# Side-chain edits to a nanobody against a MerR-type helix-turn-helix domain

The nanobody covers a largely helical surface of an HTH merR-type domain-containing protein from Planctomycetota. Prolines, leucines and a tyrosine form a nonpolar patch, bordered by basic residues and a short strand.

Target sequence: MRSKPIPSLLTPGRIADQLGVPLPRVLYILSTRPHIRPSARAGCLRLFNNEAVARIRHELNAIDARKGVPHEEQ

Starting nanobody: QVQLQESGGGLVQAGGSLRLSCAASGRTFSIAYMGWFRQAPGKEREFVAAINLRNGRTNYADSVKGRFTISRDNAKNTVYLQMNSLKPEDTAVYYCAALVELSDDYYKIYWGQGTQVTVSS

Modelled complex:
Amino acid sequence: MRSKPIPSLLTPGRIADQLGVPLPRVLYILSTRPHIRPSARAGCLRLFNNEAVARIRHELNAIDARKGVPHEEQ
Amino acid sequence: QVQLQESGGGLVQAGGSLRLSCAASGRTFSIAYMGWFRQAPGKEREFVAAINLRNGRTNYADSVKGRFTISRDNAKNTVYLQMNSLKPEDTAVYYCAALVELSDDYYKIYWGQGTQVTVSS
Repeated sequence: MRSKPIPSLLTPGRIADQLGVPLPRVLYILSTRPHIRPSARAGCLRLFNNEAVARIRHELNAIDARKGVPHEEQ
Repeated sequence: QVQLQESGGGLVQAGGSLRLSCAASGRTFSIAYMGWFRQAPGKEREFVAAINLRNGRTNYADSVKGRFTISRDNAKNTVYLQMNSLKPEDTAVYYCAALVELSDDYYKIYWGQGTQVTVSS
């Protein structure tokens, strides 16, 4: 086990800022991809780890690739 | 809660223009963002444009930049989408979305019922 840093958890607003995307896009992904779950909650506030952030980026990239770049059908 | 009513959709020829409106009502003081998504049949709902109601910053999908403009009126609870140089690919149901901040960095999305935009060639 390596020395464990304090976990870095992000709110949806911070995720949007970190990814450089509009907050409505992040919230759309979170509302439509239930497999991307918060690591913790503080009341209604959802807190996400870096793995979840990477999954959000992947989902956004997949949407953008389907619209703007030729690739295999399906 | 918040209710959203879209209007301004319709049939238009390619190259034409339409202006969509979305009026918010109910408990609107906590609306942080308003914007538009669209959905063509059999496709995923996609982001179009949004305006941050607190600082006025706008964002657009790459596919609409330079053709669409999001704005708000003096009431701050109504937003518009001016759609110019319309293409058949813009054909979709357009949904107004409002992001209501319920607590610090906790948002709920409210959706309108949608308005149909059809662009014929």

All structures and binding effects here are computational predictions, not measurements. Numbering runs sequentially along each chain and follows no antibody scheme.

In the starting design, binder Tyr33 (CDR1), Leu99 and Tyr107 (both CDR3) cover the target's Leu23, Pro24 and Leu27. The framework surrounds target Tyr28 and forms salt bridges with target Arg33 and Lys67. Each candidate edits the baseline, the best design up to that point.

## 1. Y107M

Binder Tyr107 packs against target Leu23 and Leu27, on one face of a helix. With methionine in its place, the candidate scores about level with the baseline and is not kept. Met107 reaches both leucines, suggesting that a flexible nonpolar chain can substitute for the ring. Elsewhere, binder Ile109 gains contact with target Tyr28, while binder Asp105 loses its hold on target Thr11.

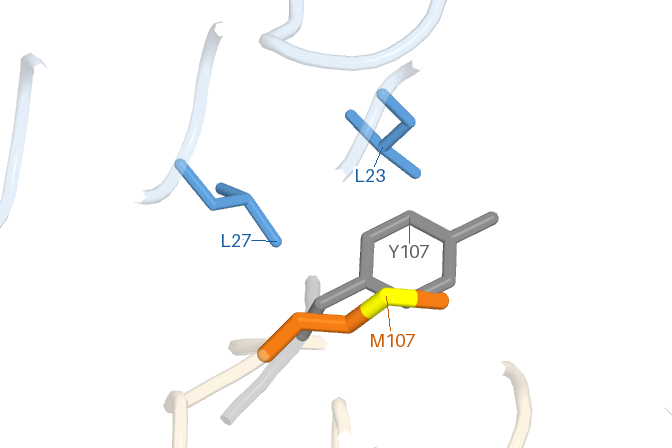
Y107M beside target Leu23 and Leu27, with the old side chain gray, the new one orange and target residues blue. Here and below, any dashes link polar atoms that lie close in one sampled model; the discussion ignores those that don't recur across predictions.

## 2. D104Y and K108R

In CDR3, Asp104 only grazes target Leu45, and Lys108 has no consistent partner. The pair of edits outperforms the baseline in silico, and both are carried forward. Tyr104 and Arg108 engage the target no more than their predecessors, although binder Asp105 now packs against Leu45. The effect may be indirect, through loop shape or charge, and neither edit can be credited alone.

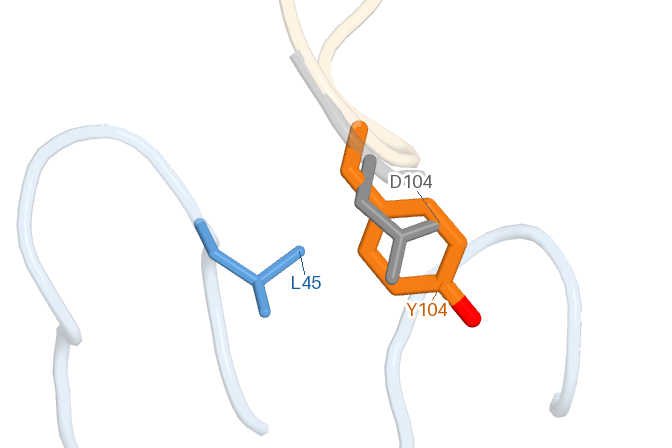
D104Y near target Leu45.

## 3. A50V

Ala50, in CDR2, lightly brushes target Pro24. Valine here is predicted to diminish binding sharply and is discarded. Val50 packs against both Pro22 and Pro24 of the target, so added contact is no guarantee of improvement. Its branched side chain probably crowds these rigid rings.

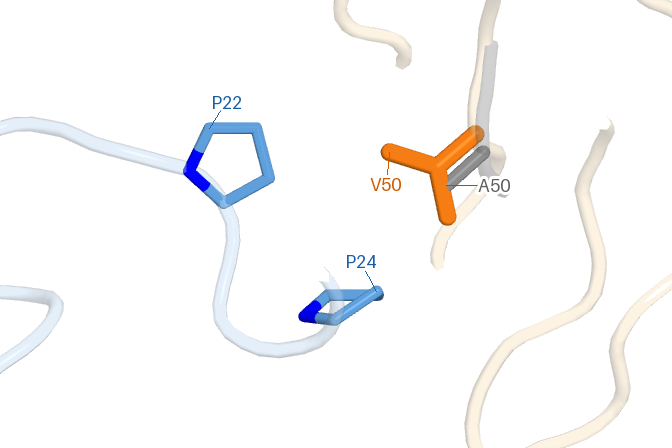
A50V beside target Pro22 and Pro24.

## 4. N59Y and D105Y

Asn59, in CDR2, rests on target Pro22. Asp105, in CDR3, packs against target Thr11 and Leu45 and hydrogen-bonds to Thr11 and the Gly13 backbone. The candidate scores far below the baseline and is dropped. Both tyrosines preserve the packing, but Tyr105 makes neither hydrogen bond. That loss is a plausible cause, though this pair cannot separate the edits.

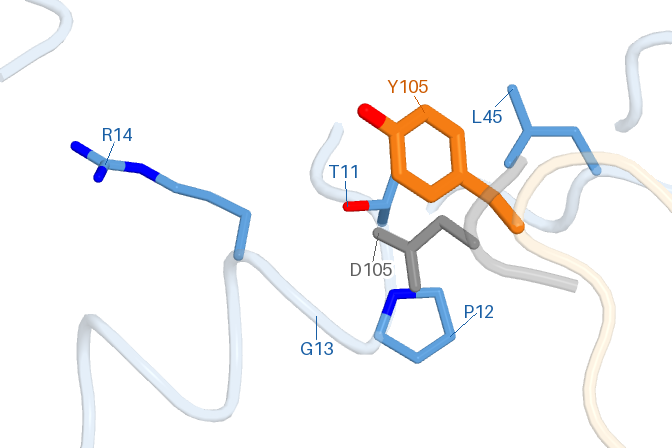
D105Y with target Thr11, Pro12, Gly13, Arg14 and Leu45.

## 5. Y33G and Y107D

Binder Tyr33 covers target Leu23 and Pro24, while Tyr107 covers Leu23 and Leu27. Replacing both underperforms by a wide margin in silico, leaving the baseline in place. The complex cannot be modelled with confidence, so new contacts are unknown. Removing two rings and bringing a charge to the leucines likely undermines the nonpolar core.

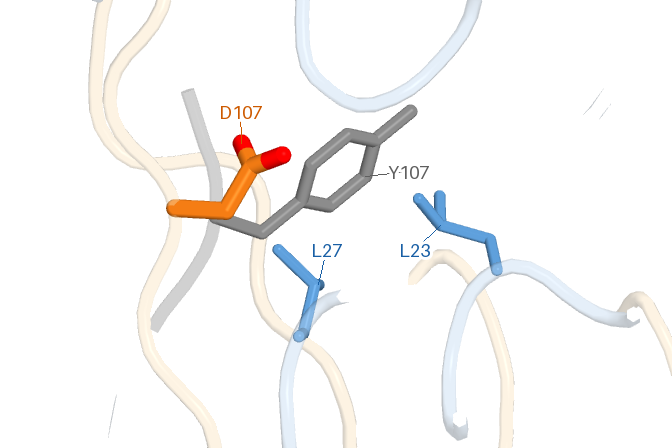
Y107D laid onto the earlier design's pose, beside target Leu23 and Leu27.

## 6. Y107F

This edit removes only the hydroxyl from Tyr107, the binder residue lying on target Leu23 and Leu27. It scores below the baseline and is set aside. Phe107 still touches both leucines, so the contacts do not explain the decline. Nor is the hydroxyl simply essential, since methionine also lacks it and is tolerated.

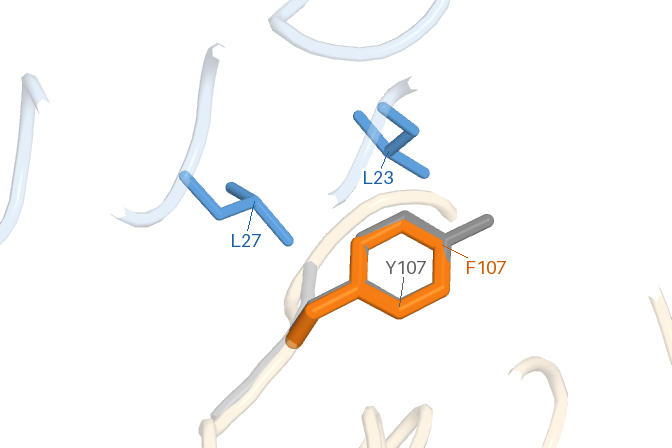
Y107F beside target Leu23 and Leu27.

## 7. N59Y

Binder Asn59, which contacts target Pro22, now becomes tyrosine with no accompanying edit. The change is predicted to boost binding and enters the baseline. Tyr59 has the same partner, but aromatic rings often stack well on proline, which may account for the gain. This also points to D105Y as the liability in candidate 4.

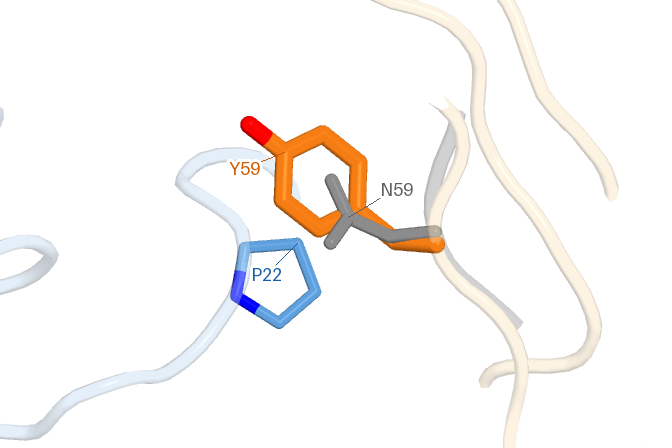
N59Y beside target Pro22.

## 8. Y33D

Aspartate replaces the CDR1 tyrosine that spans target Leu23 and Pro24. The candidate underperforms in silico and is not adopted. Asp33 keeps Pro24 but no longer reaches Leu23, and binder Tyr104 loses a contact it makes with target Leu45 in the baseline. A short, charged side chain appears to be a poor cover for this nonpolar spot.

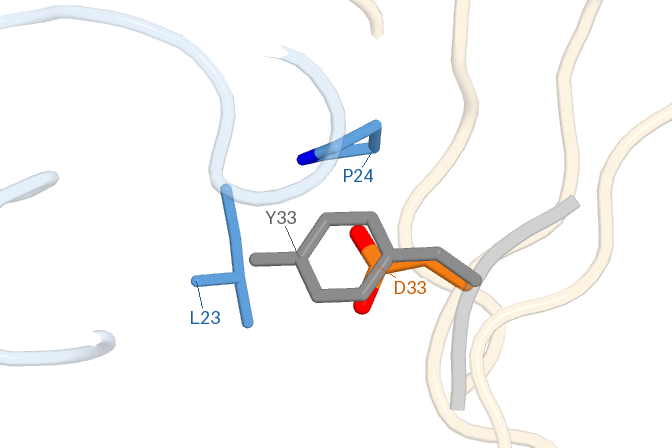
Y33D beside target Leu23 and Pro24.

## 9. Y33E

The same tyrosine, packed against target Leu23 and Pro24, becomes glutamate, one carbon longer than aspartate. This candidate scores well below the baseline and is rejected. No reliable binding pose emerges. Extra length evidently does not rescue an acid here, consistent with a need for nonpolar bulk.

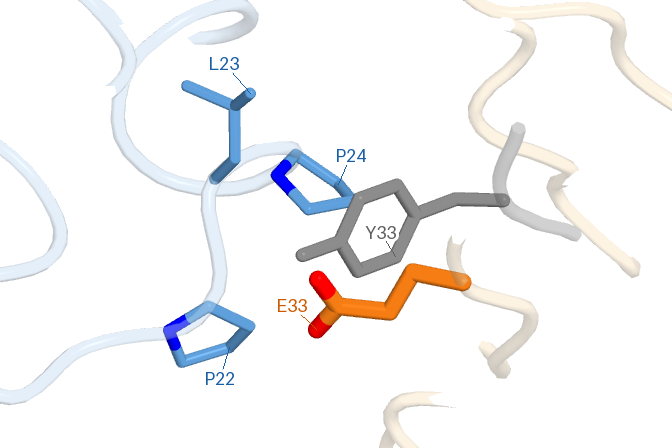
Y33E with target Pro22, Leu23 and Pro24.

## 10. Y59W and Y106L

Binder Tyr59 sits on target Pro22, and Tyr106, in CDR3, on target Cys44. Together the edits are predicted to diminish binding greatly, and neither is retained. Trp59 stays on Pro22, and Leu106 touches both Cys44 and Leu45. Binder Tyr104 and Asp105 lose Leu45, while binder Arg45 gains a backbone hydrogen bond to target Tyr28. An oversized ring or a shifted CDR3 could be responsible.

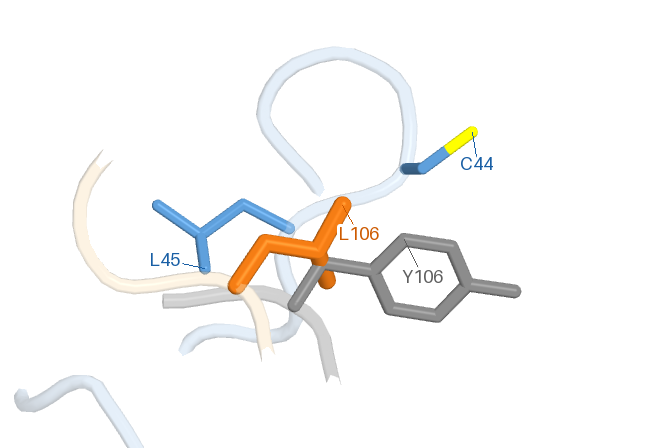
Y106L beside target Cys44 and Leu45.

## 11. D105G

Binder Asp105 hydrogen-bonds to target Thr11 and the Gly13 backbone, and packs against Thr11 and Leu45. The glycine variant scores below the baseline, so aspartate stays. Gly105 merely skims Leu45 and makes neither bond, which likely loosens the loop's attachment. Farther away, binder Glu46 loses its salt bridge to target Lys67, and binder Ile109 meets target Tyr28.

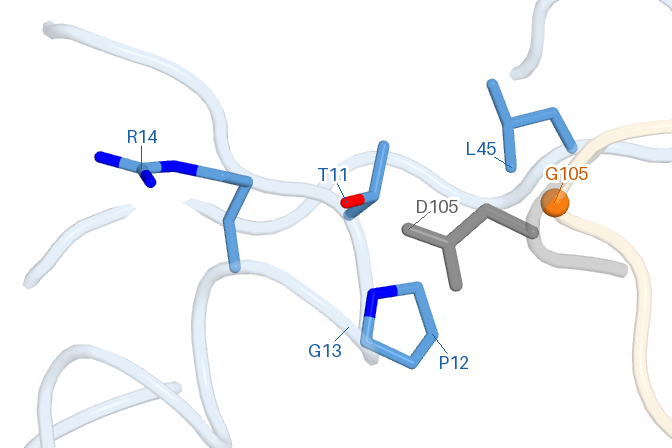
D105G with target Thr11, Pro12, Gly13, Arg14 and Leu45.

## 12. Y106E

Binder Tyr106 packs only against Cys44, in a target loop. Glutamate outperforms it in silico, and this candidate becomes the baseline. Glu106 leaves Cys44, packs against target Pro12 and Leu45, and forms both a salt bridge with target Arg46 and a hydrogen bond to its backbone.

Binder Tyr104 and Asp105 release Leu45, but Asp105 now also packs against target Gly13 and bonds to the Arg14 backbone. The gain probably comes from matching an acid to this basic edge and seating the neighboring aspartate more fully.

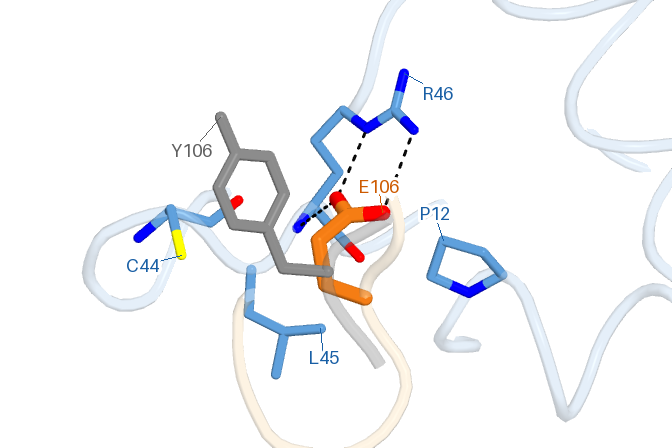
Y106E with target Pro12, Cys44, Leu45 and Arg46.

## 13. Y59V and D105Y

Binder Tyr59 contacts target Pro22, while Asp105 hydrogen-bonds to target Thr11 and the backbones of Gly13 and Arg14. In silico, the candidate underperforms severely and is discarded. Val59 keeps Pro22, but Tyr105 retains only packing against Thr11. Binder Tyr33 slips off target Pro24, and Glu106 adds packing against target Arg46. The lost bonds echo candidate 4, although valine may also contribute.

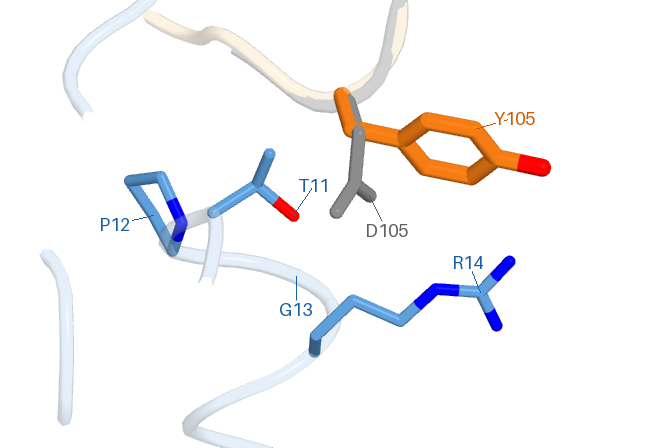
D105Y with target Thr11, Pro12, Gly13 and Arg14.

## 14. Y59N and L102I

Binder Tyr59, on target Pro22, reverts to asparagine, and CDR3 Leu102, at the fringe of target Cys44, becomes isoleucine. Predicted binding is essentially unchanged, and the baseline stands. Asn59 still contacts Pro22, Ile102 packs against Cys44, and binder Asp105 adds a main-chain hydrogen bond with target Gly13. These gains may offset the loss of the ring, or tyrosine may matter less in this background.

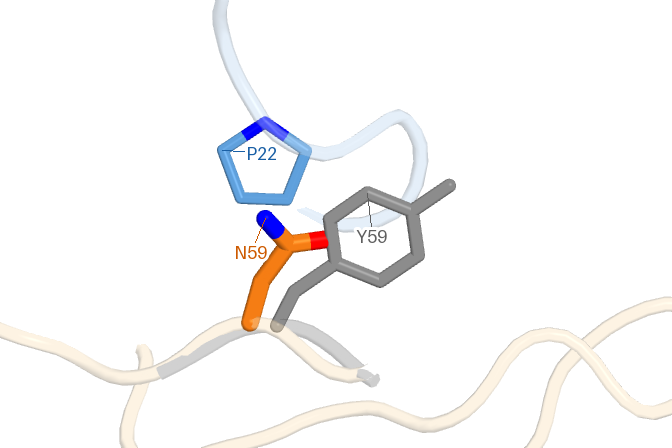
Y59N beside target Pro22.

## 15. D105H

Histidine replaces the binder aspartate bonded to target Thr11, Gly13 and Arg14. The edit is predicted to diminish binding and is not kept. His105 only brushes target Pro12 and Leu45, and binder Glu106 trades packing on Pro12 for packing on Arg46. Gly13 and Arg14 lie at the start of a helix, where exposed backbone NH groups probably suit a small anion better than a ring.

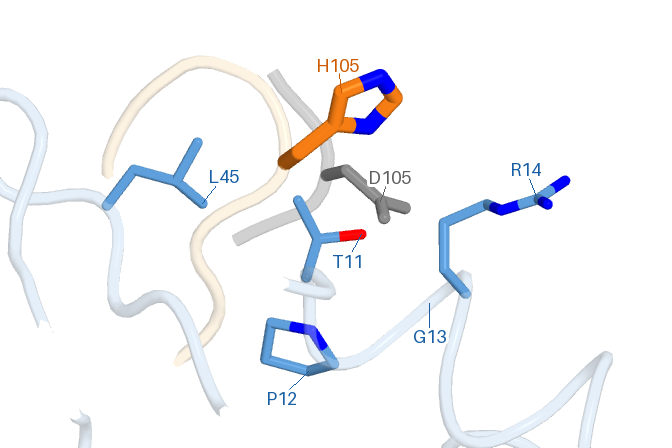
D105H with target Thr11, Pro12, Gly13, Arg14 and Leu45.

## 16. D105Q and E106F

Both edits remove CDR3 acids: Asp105 from target Thr11, Gly13 and Arg14, and Glu106 from target Pro12, Leu45 and Arg46. The candidate scores below the baseline, and both acids remain. Gln105 bonds to Thr11 and Gly13 and touches Leu45, but misses Arg14. Phe106 contacts only Cys44.

Binder Tyr107 gains target Pro12, and Ile109 gains target Leu27 and Tyr28. This nonpolar packing apparently cannot replace the lost polar links, though each edit's share is unknown.

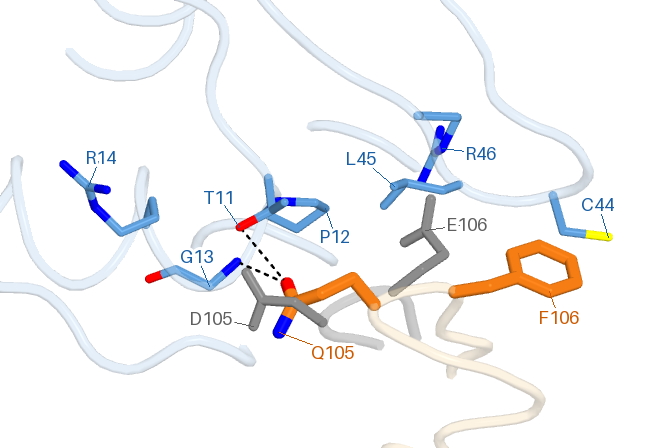
D105Q and E106F with target Thr11, Pro12, Gly13, Arg14, Cys44, Leu45 and Arg46.

## 17. D105N

Asparagine preserves the shape of binder Asp105, the partner of target Thr11, Gly13 and Arg14, while removing its charge. It underperforms in silico and is not adopted. Asn105 forms none of the hydrogen bonds and makes only glancing contact with target Pro12 and Leu45, while binder Glu106 loses Pro12. The carboxylate itself, beyond its size, therefore seems to matter.

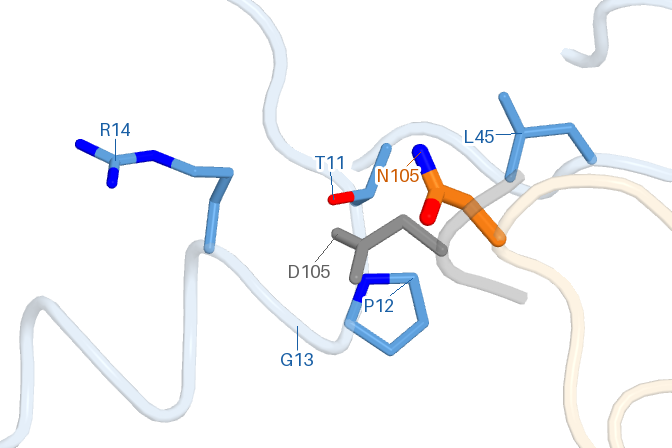
D105N with target Thr11, Pro12, Gly13, Arg14 and Leu45.

## 18. I31L

Ile31, in CDR1, makes no lasting contact with the target. The leucine variant scores on a par with the baseline and is not carried forward. Leu31 likewise finds no partner, as expected for a conservative edit outside the interface.

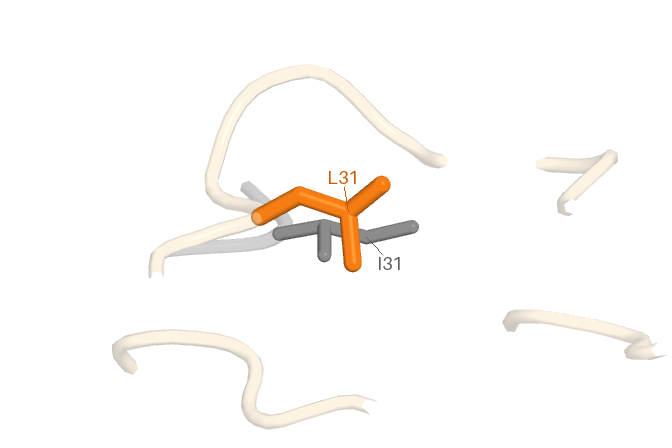
I31L, with no target residue close enough to be drawn.

## The final design

Candidate 12 is the best overall. It carries N59Y, D104Y, Y106E and K108R, scores far above the starting nanobody and has a confidently predicted interface.

Final sequence: QVQLQESGGGLVQAGGSLRLSCAASGRTFSIAYMGWFRQAPGKEREFVAAINLRNGRTYYADSVKGRFTISRDNAKNTVYLQMNSLKPEDTAVYYCAALVELSYDEYRIYWGQGTQVTVSS

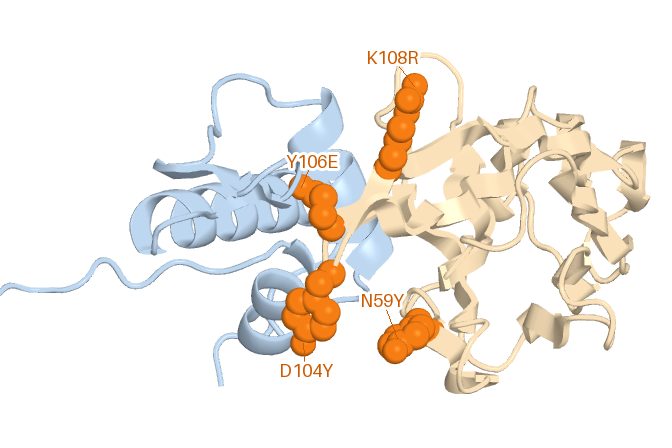
The final complex, with the target pale blue, the binder pale orange and side chains that differ from the start as orange spheres.

## What the target wants from a binder

The predictions favor nonpolar cover over target Pro22, Leu23, Pro24 and Leu27. Binder Tyr33, Leu99 and Tyr107 provide much of it, with methionine tolerated at 107 but phenylalanine less favorable. Tyrosine at 59 suits Pro22, though its advantage may depend on context.

At the polar edge, they favor two acids: binder Asp105 for target Thr11 and the Gly13 and Arg14 backbones, and Glu106 for target Arg46. Tyr104 and Arg108 help as a pair, for reasons the contacts leave unclear.

The framework, never edited here, supplies the rest. Binder Phe37, Glu44, Arg45 and Trp111 surround target Tyr28, and Phe47 lies against target Pro22, Pro24 and Arg25. Binder Glu44 pairs with target Arg33 and Arg66, and binder Glu46 with target Lys67.

The predictions disfavor acids at binder position 33, enlarging Ala50 to valine and replacing Asp105, even with asparagine. Acids are favored where the target offers basic groups or free backbone donors, and disfavored over its nonpolar center.